The target was the large ribosomal RNA subunit accumulation protein YceD, from Legionellaceae.

Target sequence: MFHIQEMVKYGQQTKTVTVSERLPHFITVPCTLEVSYWVEAIEDFYLIHLHVHGALQLQCQRCLDEFNYAYDNNTTIAICRDEERAEKLLEQYECIVSPSFQVDLDDLIIDELHLYAPQFHPEITDCRSEINQFLTEKNDSY

Starting minibinder: NPIYRAFLRVAEEIKKANVKELEIILDATHAMLQATPKKTKEQREIRELLKMAVRLALKQLREKQ

Backbone model:
Amino acid sequence: MFHIQEMVKYGQQTKTVTVSERLPHFITVPCTLEVSYWVEAIEDFYLIHLHVHGALQLQCQRCLDEFNYAYDNNTTIAICRDEERAEKLLEQYECIVSPSFQVDLDDLIIDELHLYAPQFHPEITDCRSEINQFLTEKNDSY
Amino acid sequence: NPIYRAFLRVAEEIKKANVKELEIILDATHAMLQATPKKTKEQREIRELLKMAVRLALKQLREKQ
Repeated sequence: MFHIQEMVKYGQQTKTVTVSERLPHFITVPCTLEVSYWVEAIEDFYLIHLHVHGALQLQCQRCLDEFNYAYDNNTTIAICRDEERAEKLLEQYECIVSPSFQVDLDDLIIDELHLYAPQFHPEITDCRSEINQFLTEKNDSY
Repeated sequence: NPIYRAFLRVAEEIKKANVKELEIILDATHAMLQATPKKTKEQREIRELLKMAVRLALKQLREKQ
């Protein structure tokens, strides 16, 4: 949606992004996130720096219970003209090839949630399944 | 770069996939990414391949809708 070159001019921006579709099935939609981003030009490519945070409601894929997660993540992505350049930059950066240098912020956020949102309770003991009940009942056997 | 060459082979299969196949690829790749540690160089390289595959699969889904 936006040309990455134009974003360089504005410095750090903060935006509320609401996503209602194209997320992993374990994330409850709509999902509202605060996004801070800024772009810098480097020679023949651009870096976009993203800080994304907000409350997610997730379904743990181990126990199937829903839980709230305080998402907070920082990423840096290189926006490159072609694949030859991206191949060299992969040692330092995640890369996206966009010959037109057009990037959609919502697409970047959706991609990020697919990559980094947790699929499980961070701690297995937070799974409120029958497993925890067995641990508390061990003393009652006949 | 051996990671990028491996990605190019996987990319050919992702570009051929239909919507149902792409959704399966995304679920599987996300699970693999969550299961792969970051400790060794090989593990970090596998994670980068998986991330690139996810981004490409999501791009294909946007274009096929």

All structures and binding effects described here came from computation, not from experiment.

Round 1 tried R55Y, in the binder's third helix, and the mutation was predicted to destabilize the complex severely. The arginine had formed salt bridges with the target's E94 and D111 while resting against I96 and L115. Tyrosine reached much the same area and hydrogen-bonded to E94, but a neutral ring was probably a poor substitute for a positive charge between acidic side chains. The starting design remained the incumbent.

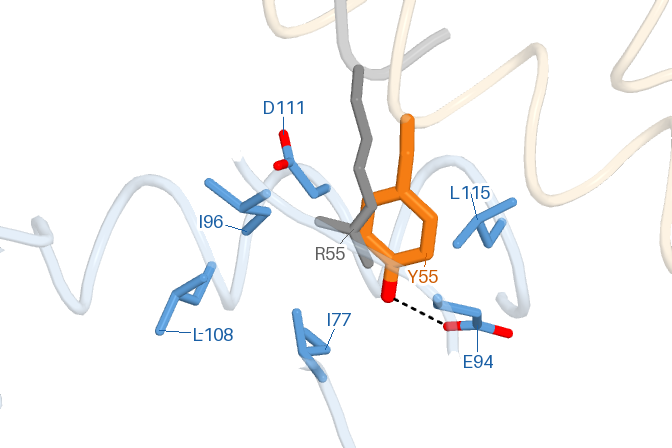
R55Y near the target's E94, D111 and L115, with the old side chain in gray, the new one in orange and target residues in blue. Each close-up shows one of several predicted models, with close polar atoms joined by dashes; the text follows the consensus of the predictions, so the two can differ.

In round 2, E48I on the same helix was predicted to stabilize the complex. The glutamate had only grazed the target's E94, whereas isoleucine settled against L90, Y93 and E94, where a target helix runs into a loop. Trading a negative charge near an acidic residue for hydrophobic packing plausibly accounted for the gain. Elsewhere, the binder's Y4, L8 and K41 picked up contacts with the target's A86, E83 and E91, respectively, while its M52 left L90. This variant became the incumbent.

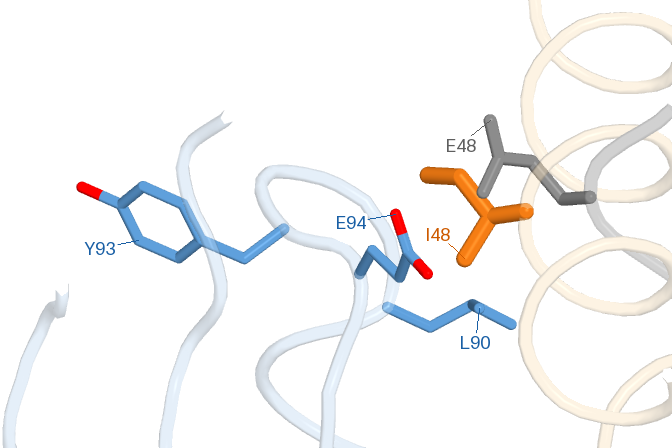
E48I beside the target's L90, Y93 and E94.

R62F, near the end of the third helix, was predicted to destabilize the complex in round 3 and was dropped. Phenylalanine lay against the target's R22 and I110 and removed the positive charge next to R22, but it gave up the arginine's salt bridges to D107 and D111. Those attractions apparently outweighed the repulsion.

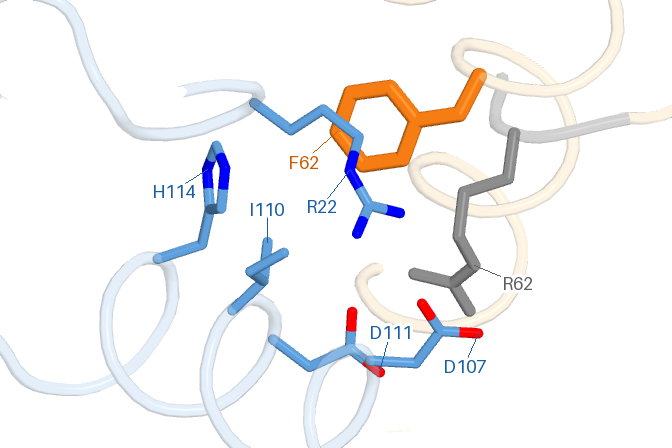
R62F among the target's R22, D107, I110 and D111.

A large predicted destabilization followed L49E in round 4. This third-helix leucine had leaned on the target's L90, and glutamate found no lasting partner. The contacts that the binder's Y4, L8 and K41 had gained in round 2 also vanished, suggesting that a charge at this hydrophobic spot disturbed the seating of the surrounding interface.

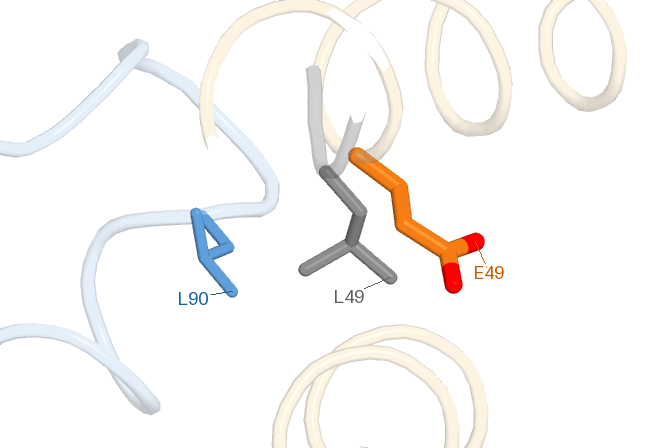
L49E next to the target's L90.

Round 5 placed Q34K in the second helix, and it was predicted to stabilize the complex. The contacts did not explain why: glutamine had only brushed the target's Q119 and F120, and lysine held on to nothing consistently. A longer-range attraction to the largely acidic site was one possibility. Q34K joined E48I in the incumbent.

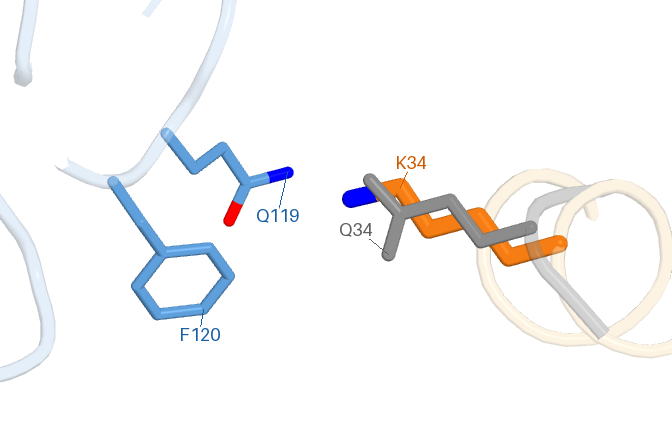
Q34K with the target's Q119 and F120.

With R55L in round 6, the complex was predicted to be strongly destabilized. In the incumbent, the arginine stretched across the target's I77, I96, D111 and L115 and formed a salt bridge with E94. The shorter leucine touched only D111 and L115. As in round 1, the binder's K51 took up a salt bridge to E94 without rescuing the design. Both results pointed to a need for arginine's combination of reach and charge.

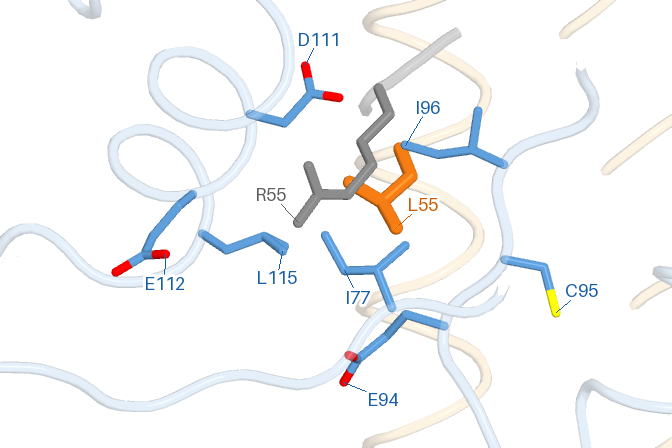
R55L amid the target's I77, E94, I96, D111 and L115.

Round 7 tested K51F, one helical turn away, which was predicted to destabilize the complex sharply. The lysine had run alongside the target's E94, L115 and Y116 and donated a hydrogen bond to Y116. Phenylalanine's side chain cannot make that bond, but the variant could not be placed reliably on the target, so its contacts remained unknown.

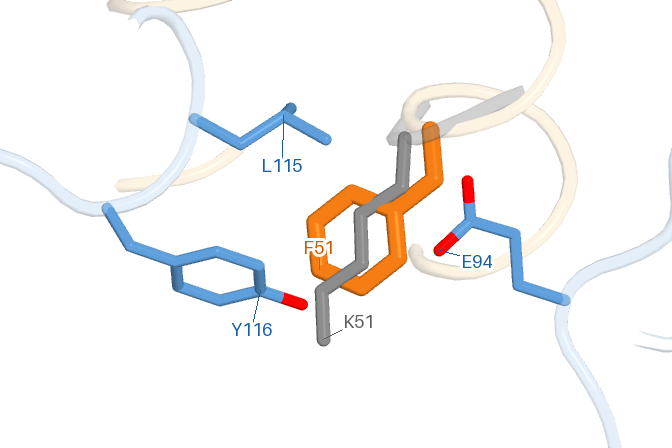
K51F by the target's E94, L115 and Y116.

The second-helix mutation H30L was predicted to stabilize the complex in round 8. The incumbent's histidine made only glancing contact with the target's H114 and L115, while leucine packed against L115. A nonpolar side chain likely suited this hydrophobic spot on the target helix better, and a new hydrogen bond from the binder's K34 to the target's Q119 may have helped. The incumbent now carried H30L, Q34K and E48I.

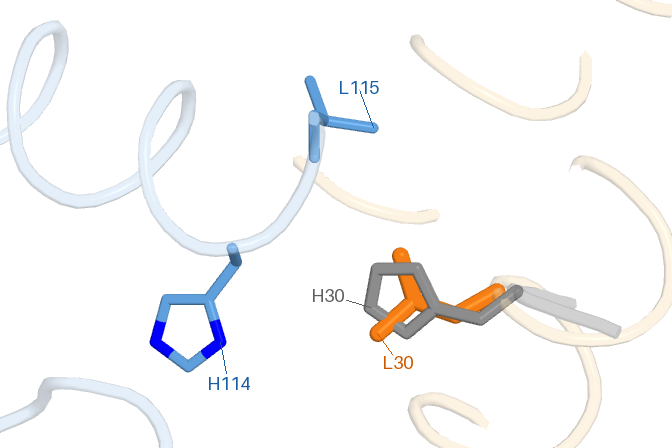
H30L alongside the target's H114 and L115.

Round 9 moved to the first helix with F7R, which was predicted to destabilize the complex. Phenylalanine had scarcely reached the target's E83, and arginine formed a salt bridge with it. However, the binder's N1 lost its hold on the target's E87, and its E45 came away from L90. The new ion pair seemingly did not repay the wider cost of replacing the ring.

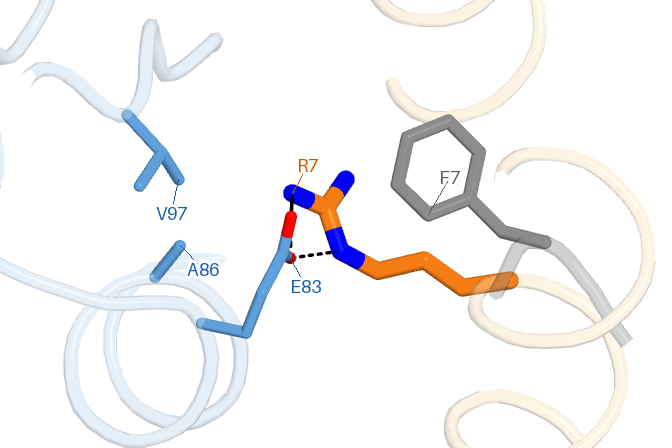
F7R near the target's E83, A86 and V97.

Predicted stability hardly moved with E45M in round 10, so the incumbent stayed. This third-helix glutamate had touched the target's L90 while sitting close to the like-charged E91. Methionine removed the charge and packed against both, which suggested that the repulsion had cost little.

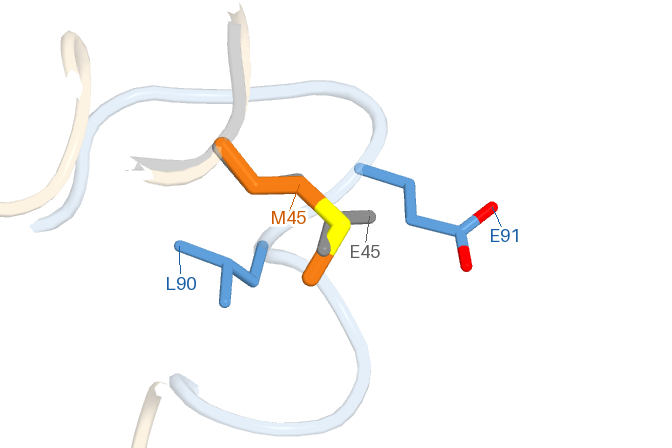
E45M beside the target's L90 and E91.

M52R, in the middle of the third helix, left the complex about as stable in round 11's prediction and was not kept. Arginine preserved methionine's contact with C95 on a target strand, adding a hydrogen bond to its backbone and a salt bridge to E83. Those gains may have been offset as the binder's N1 and I48 parted from the target's E87 and Y93, respectively.

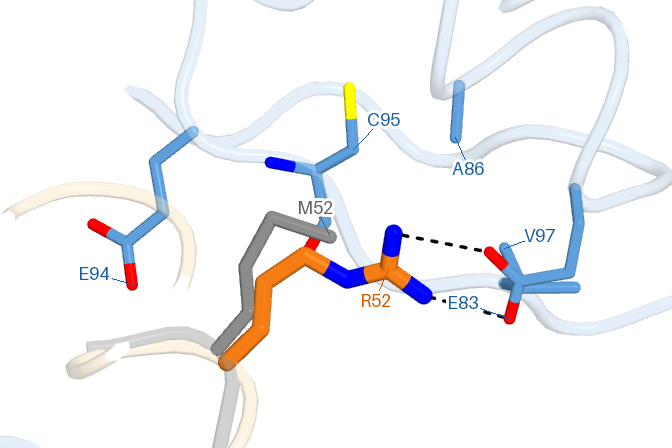
M52R with the target's E83, E94 and C95.

In round 12, L58S was predicted to destabilize the complex. The third-helix leucine had rested on the target's D111 and H114, and serine still touched both and even hydrogen-bonded to them. But the binder's K34 and K51 lost their hydrogen bonds to the target's Q119 and Y116. Leucine's bulk was probably worth more than polar bonds that water could also supply.

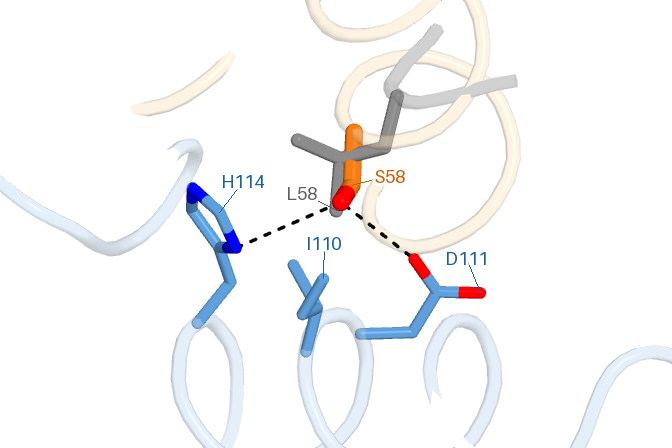
L58S against the target's I110, D111 and H114.

Round 13 brought R62K, with essentially no predicted change in stability. Lysine kept the salt bridge to the target's D107 and exchanged the one to D111 for one to D104, still lying close to R22. Set beside R62F, this implied that positive charge mattered more here than the exact side chain. The incumbent retained its arginine.

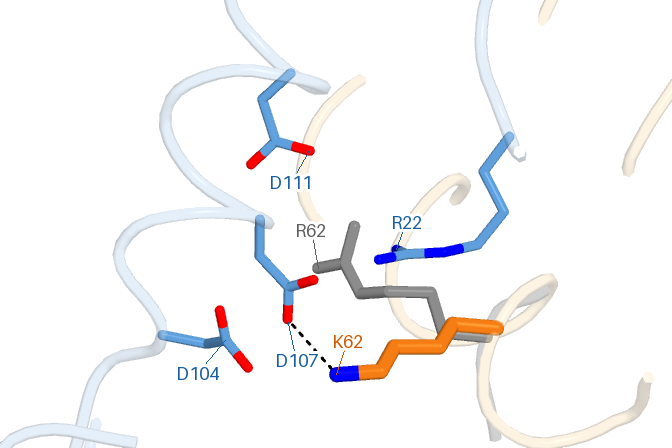
R62K among the target's R22, D104, D107 and D111.

L49I was predicted neither to stabilize nor to destabilize the complex appreciably in round 14, and it was set aside. Isoleucine met the target's L90 just as leucine had. The position appeared to accept a different hydrophobic shape, though it had not accepted glutamate.

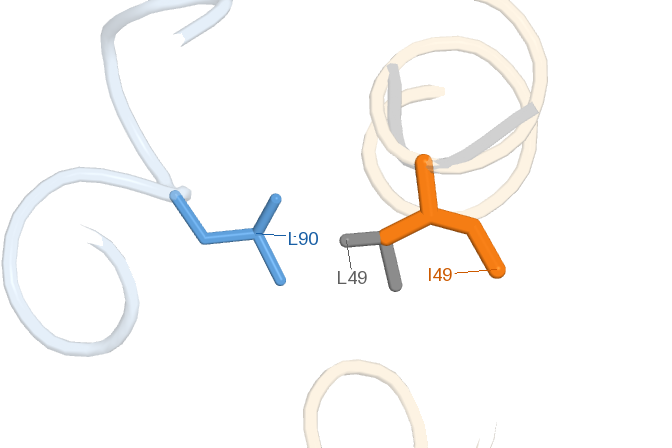
L49I next to the target's L90.

In round 15, K41H, early in the third helix, made little difference to predicted stability. Histidine stayed in contact with the target's E91 but lacked lysine's salt bridge to it, so that ion pair probably contributed little. The incumbent held.

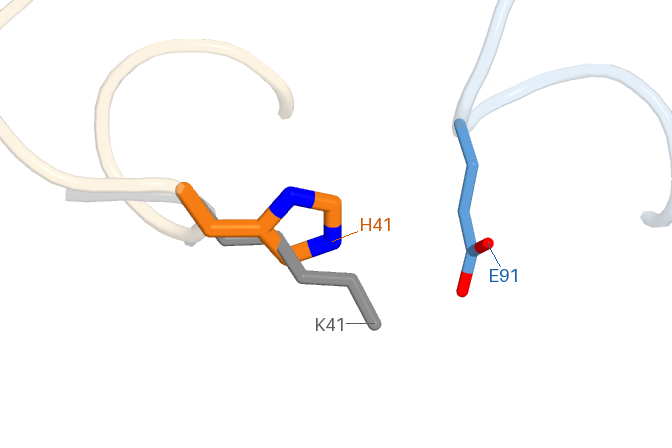
K41H by the target's E91.

Round 16 tried I48F, and the prediction came out about level with the incumbent. Phenylalanine covered the target's L90, Y93 and E94, as isoleucine had, and extended to Q92, while the binder's R55 lost its packing against E94. Extra hydrophobic bulk seemed to offer no net benefit, and isoleucine stayed.

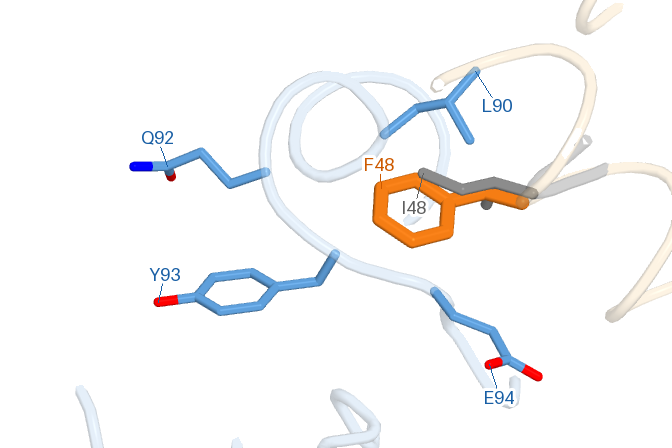
I48F alongside the target's L90, Q92, Y93 and E94.

The first-helix mutation L8S was predicted to be roughly neutral in round 17 and was not carried forward. Leucine had touched the target's E83, whereas serine made no persistent contact. A nonpolar side chain against that charged residue had presumably added little.

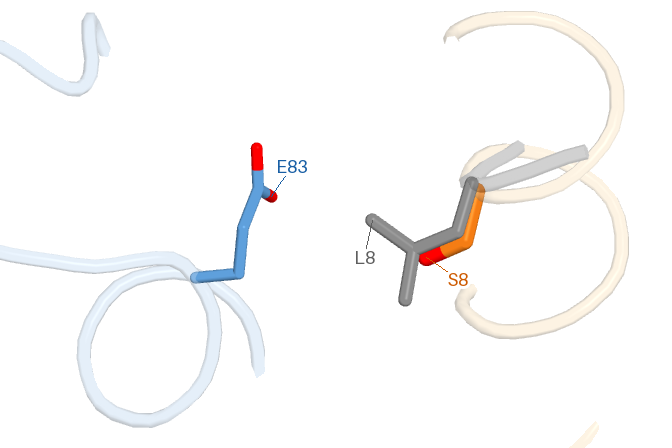
L8S near the target's E83.

Round 18 introduced K51W, which was predicted to destabilize the complex greatly. Like lysine, tryptophan touched the target's E94 and L115 and hydrogen-bonded to Y116. It also reached I77 and I96 and hydrogen-bonded to E94, so its own contacts did not account for the result. The binder's R55, however, lost its packing on I77 and E94, hinting that the large ring crowded an important neighbor. Excess bulk could also fit the outcome of K51F.

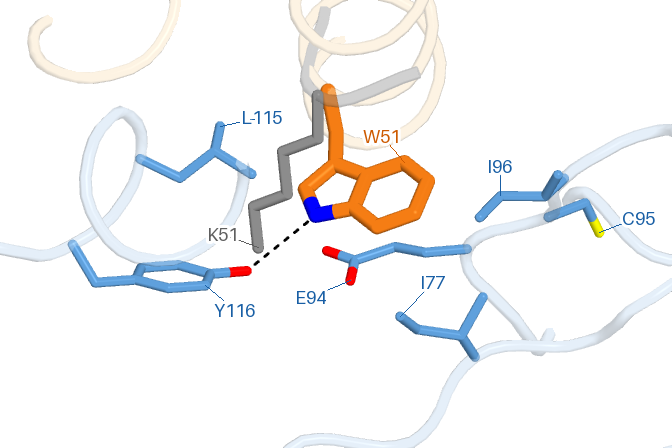
K51W amid the target's I77, E94, I96, L115 and Y116.

The best design overall combined H30L, Q34K and E48I. It was predicted to form a far more stable complex than the starting design, and its interface was modelled with confidence.

Final sequence: NPIYRAFLRVAEEIKKANVKELEIILDATLAMLKATPKKTKEQREIRILLKMAVRLALKQLREKQ

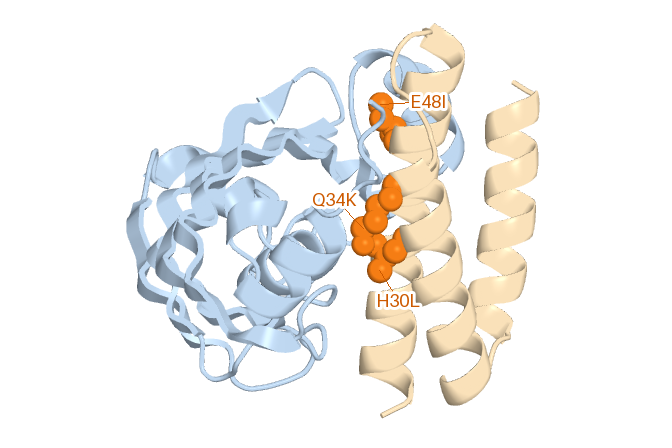
The whole final complex, with the target in pale blue, the binder in pale orange and the side chains changed by H30L, Q34K and E48I as orange spheres.

Against YceD, the predictions favored a binder whose third helix brought long, positive side chains to the target's acidic residues and hydrophobic ones to L90 and L115. On the charged side, that meant arginine at binder position 55 between the target's E94 and D111, a slender lysine at 51 beside the target's Y116, and arginine or lysine at 62 near the target's D107. Lysine was also preferred to glutamine at binder position 34, for less clear reasons. On the hydrophobic side, the binder did best with isoleucine or phenylalanine at 48 and leucine or isoleucine at 49 around the target's L90, leucine at 30 against its L115, and leucine at 58 over its D111 and H114.

Binder positions 8, 41, 45 and 52 tolerated the one substitution each received. The predictions argued most strongly against uncharged replacements at 55, aromatic rings at 51 and an acidic residue at 49, and they also disfavored phenylalanine at 62, serine at 58 and arginine at 7. An added hydrogen bond or salt bridge was no guarantee of a predicted gain, particularly when other binder residues lost their contacts in the exchange.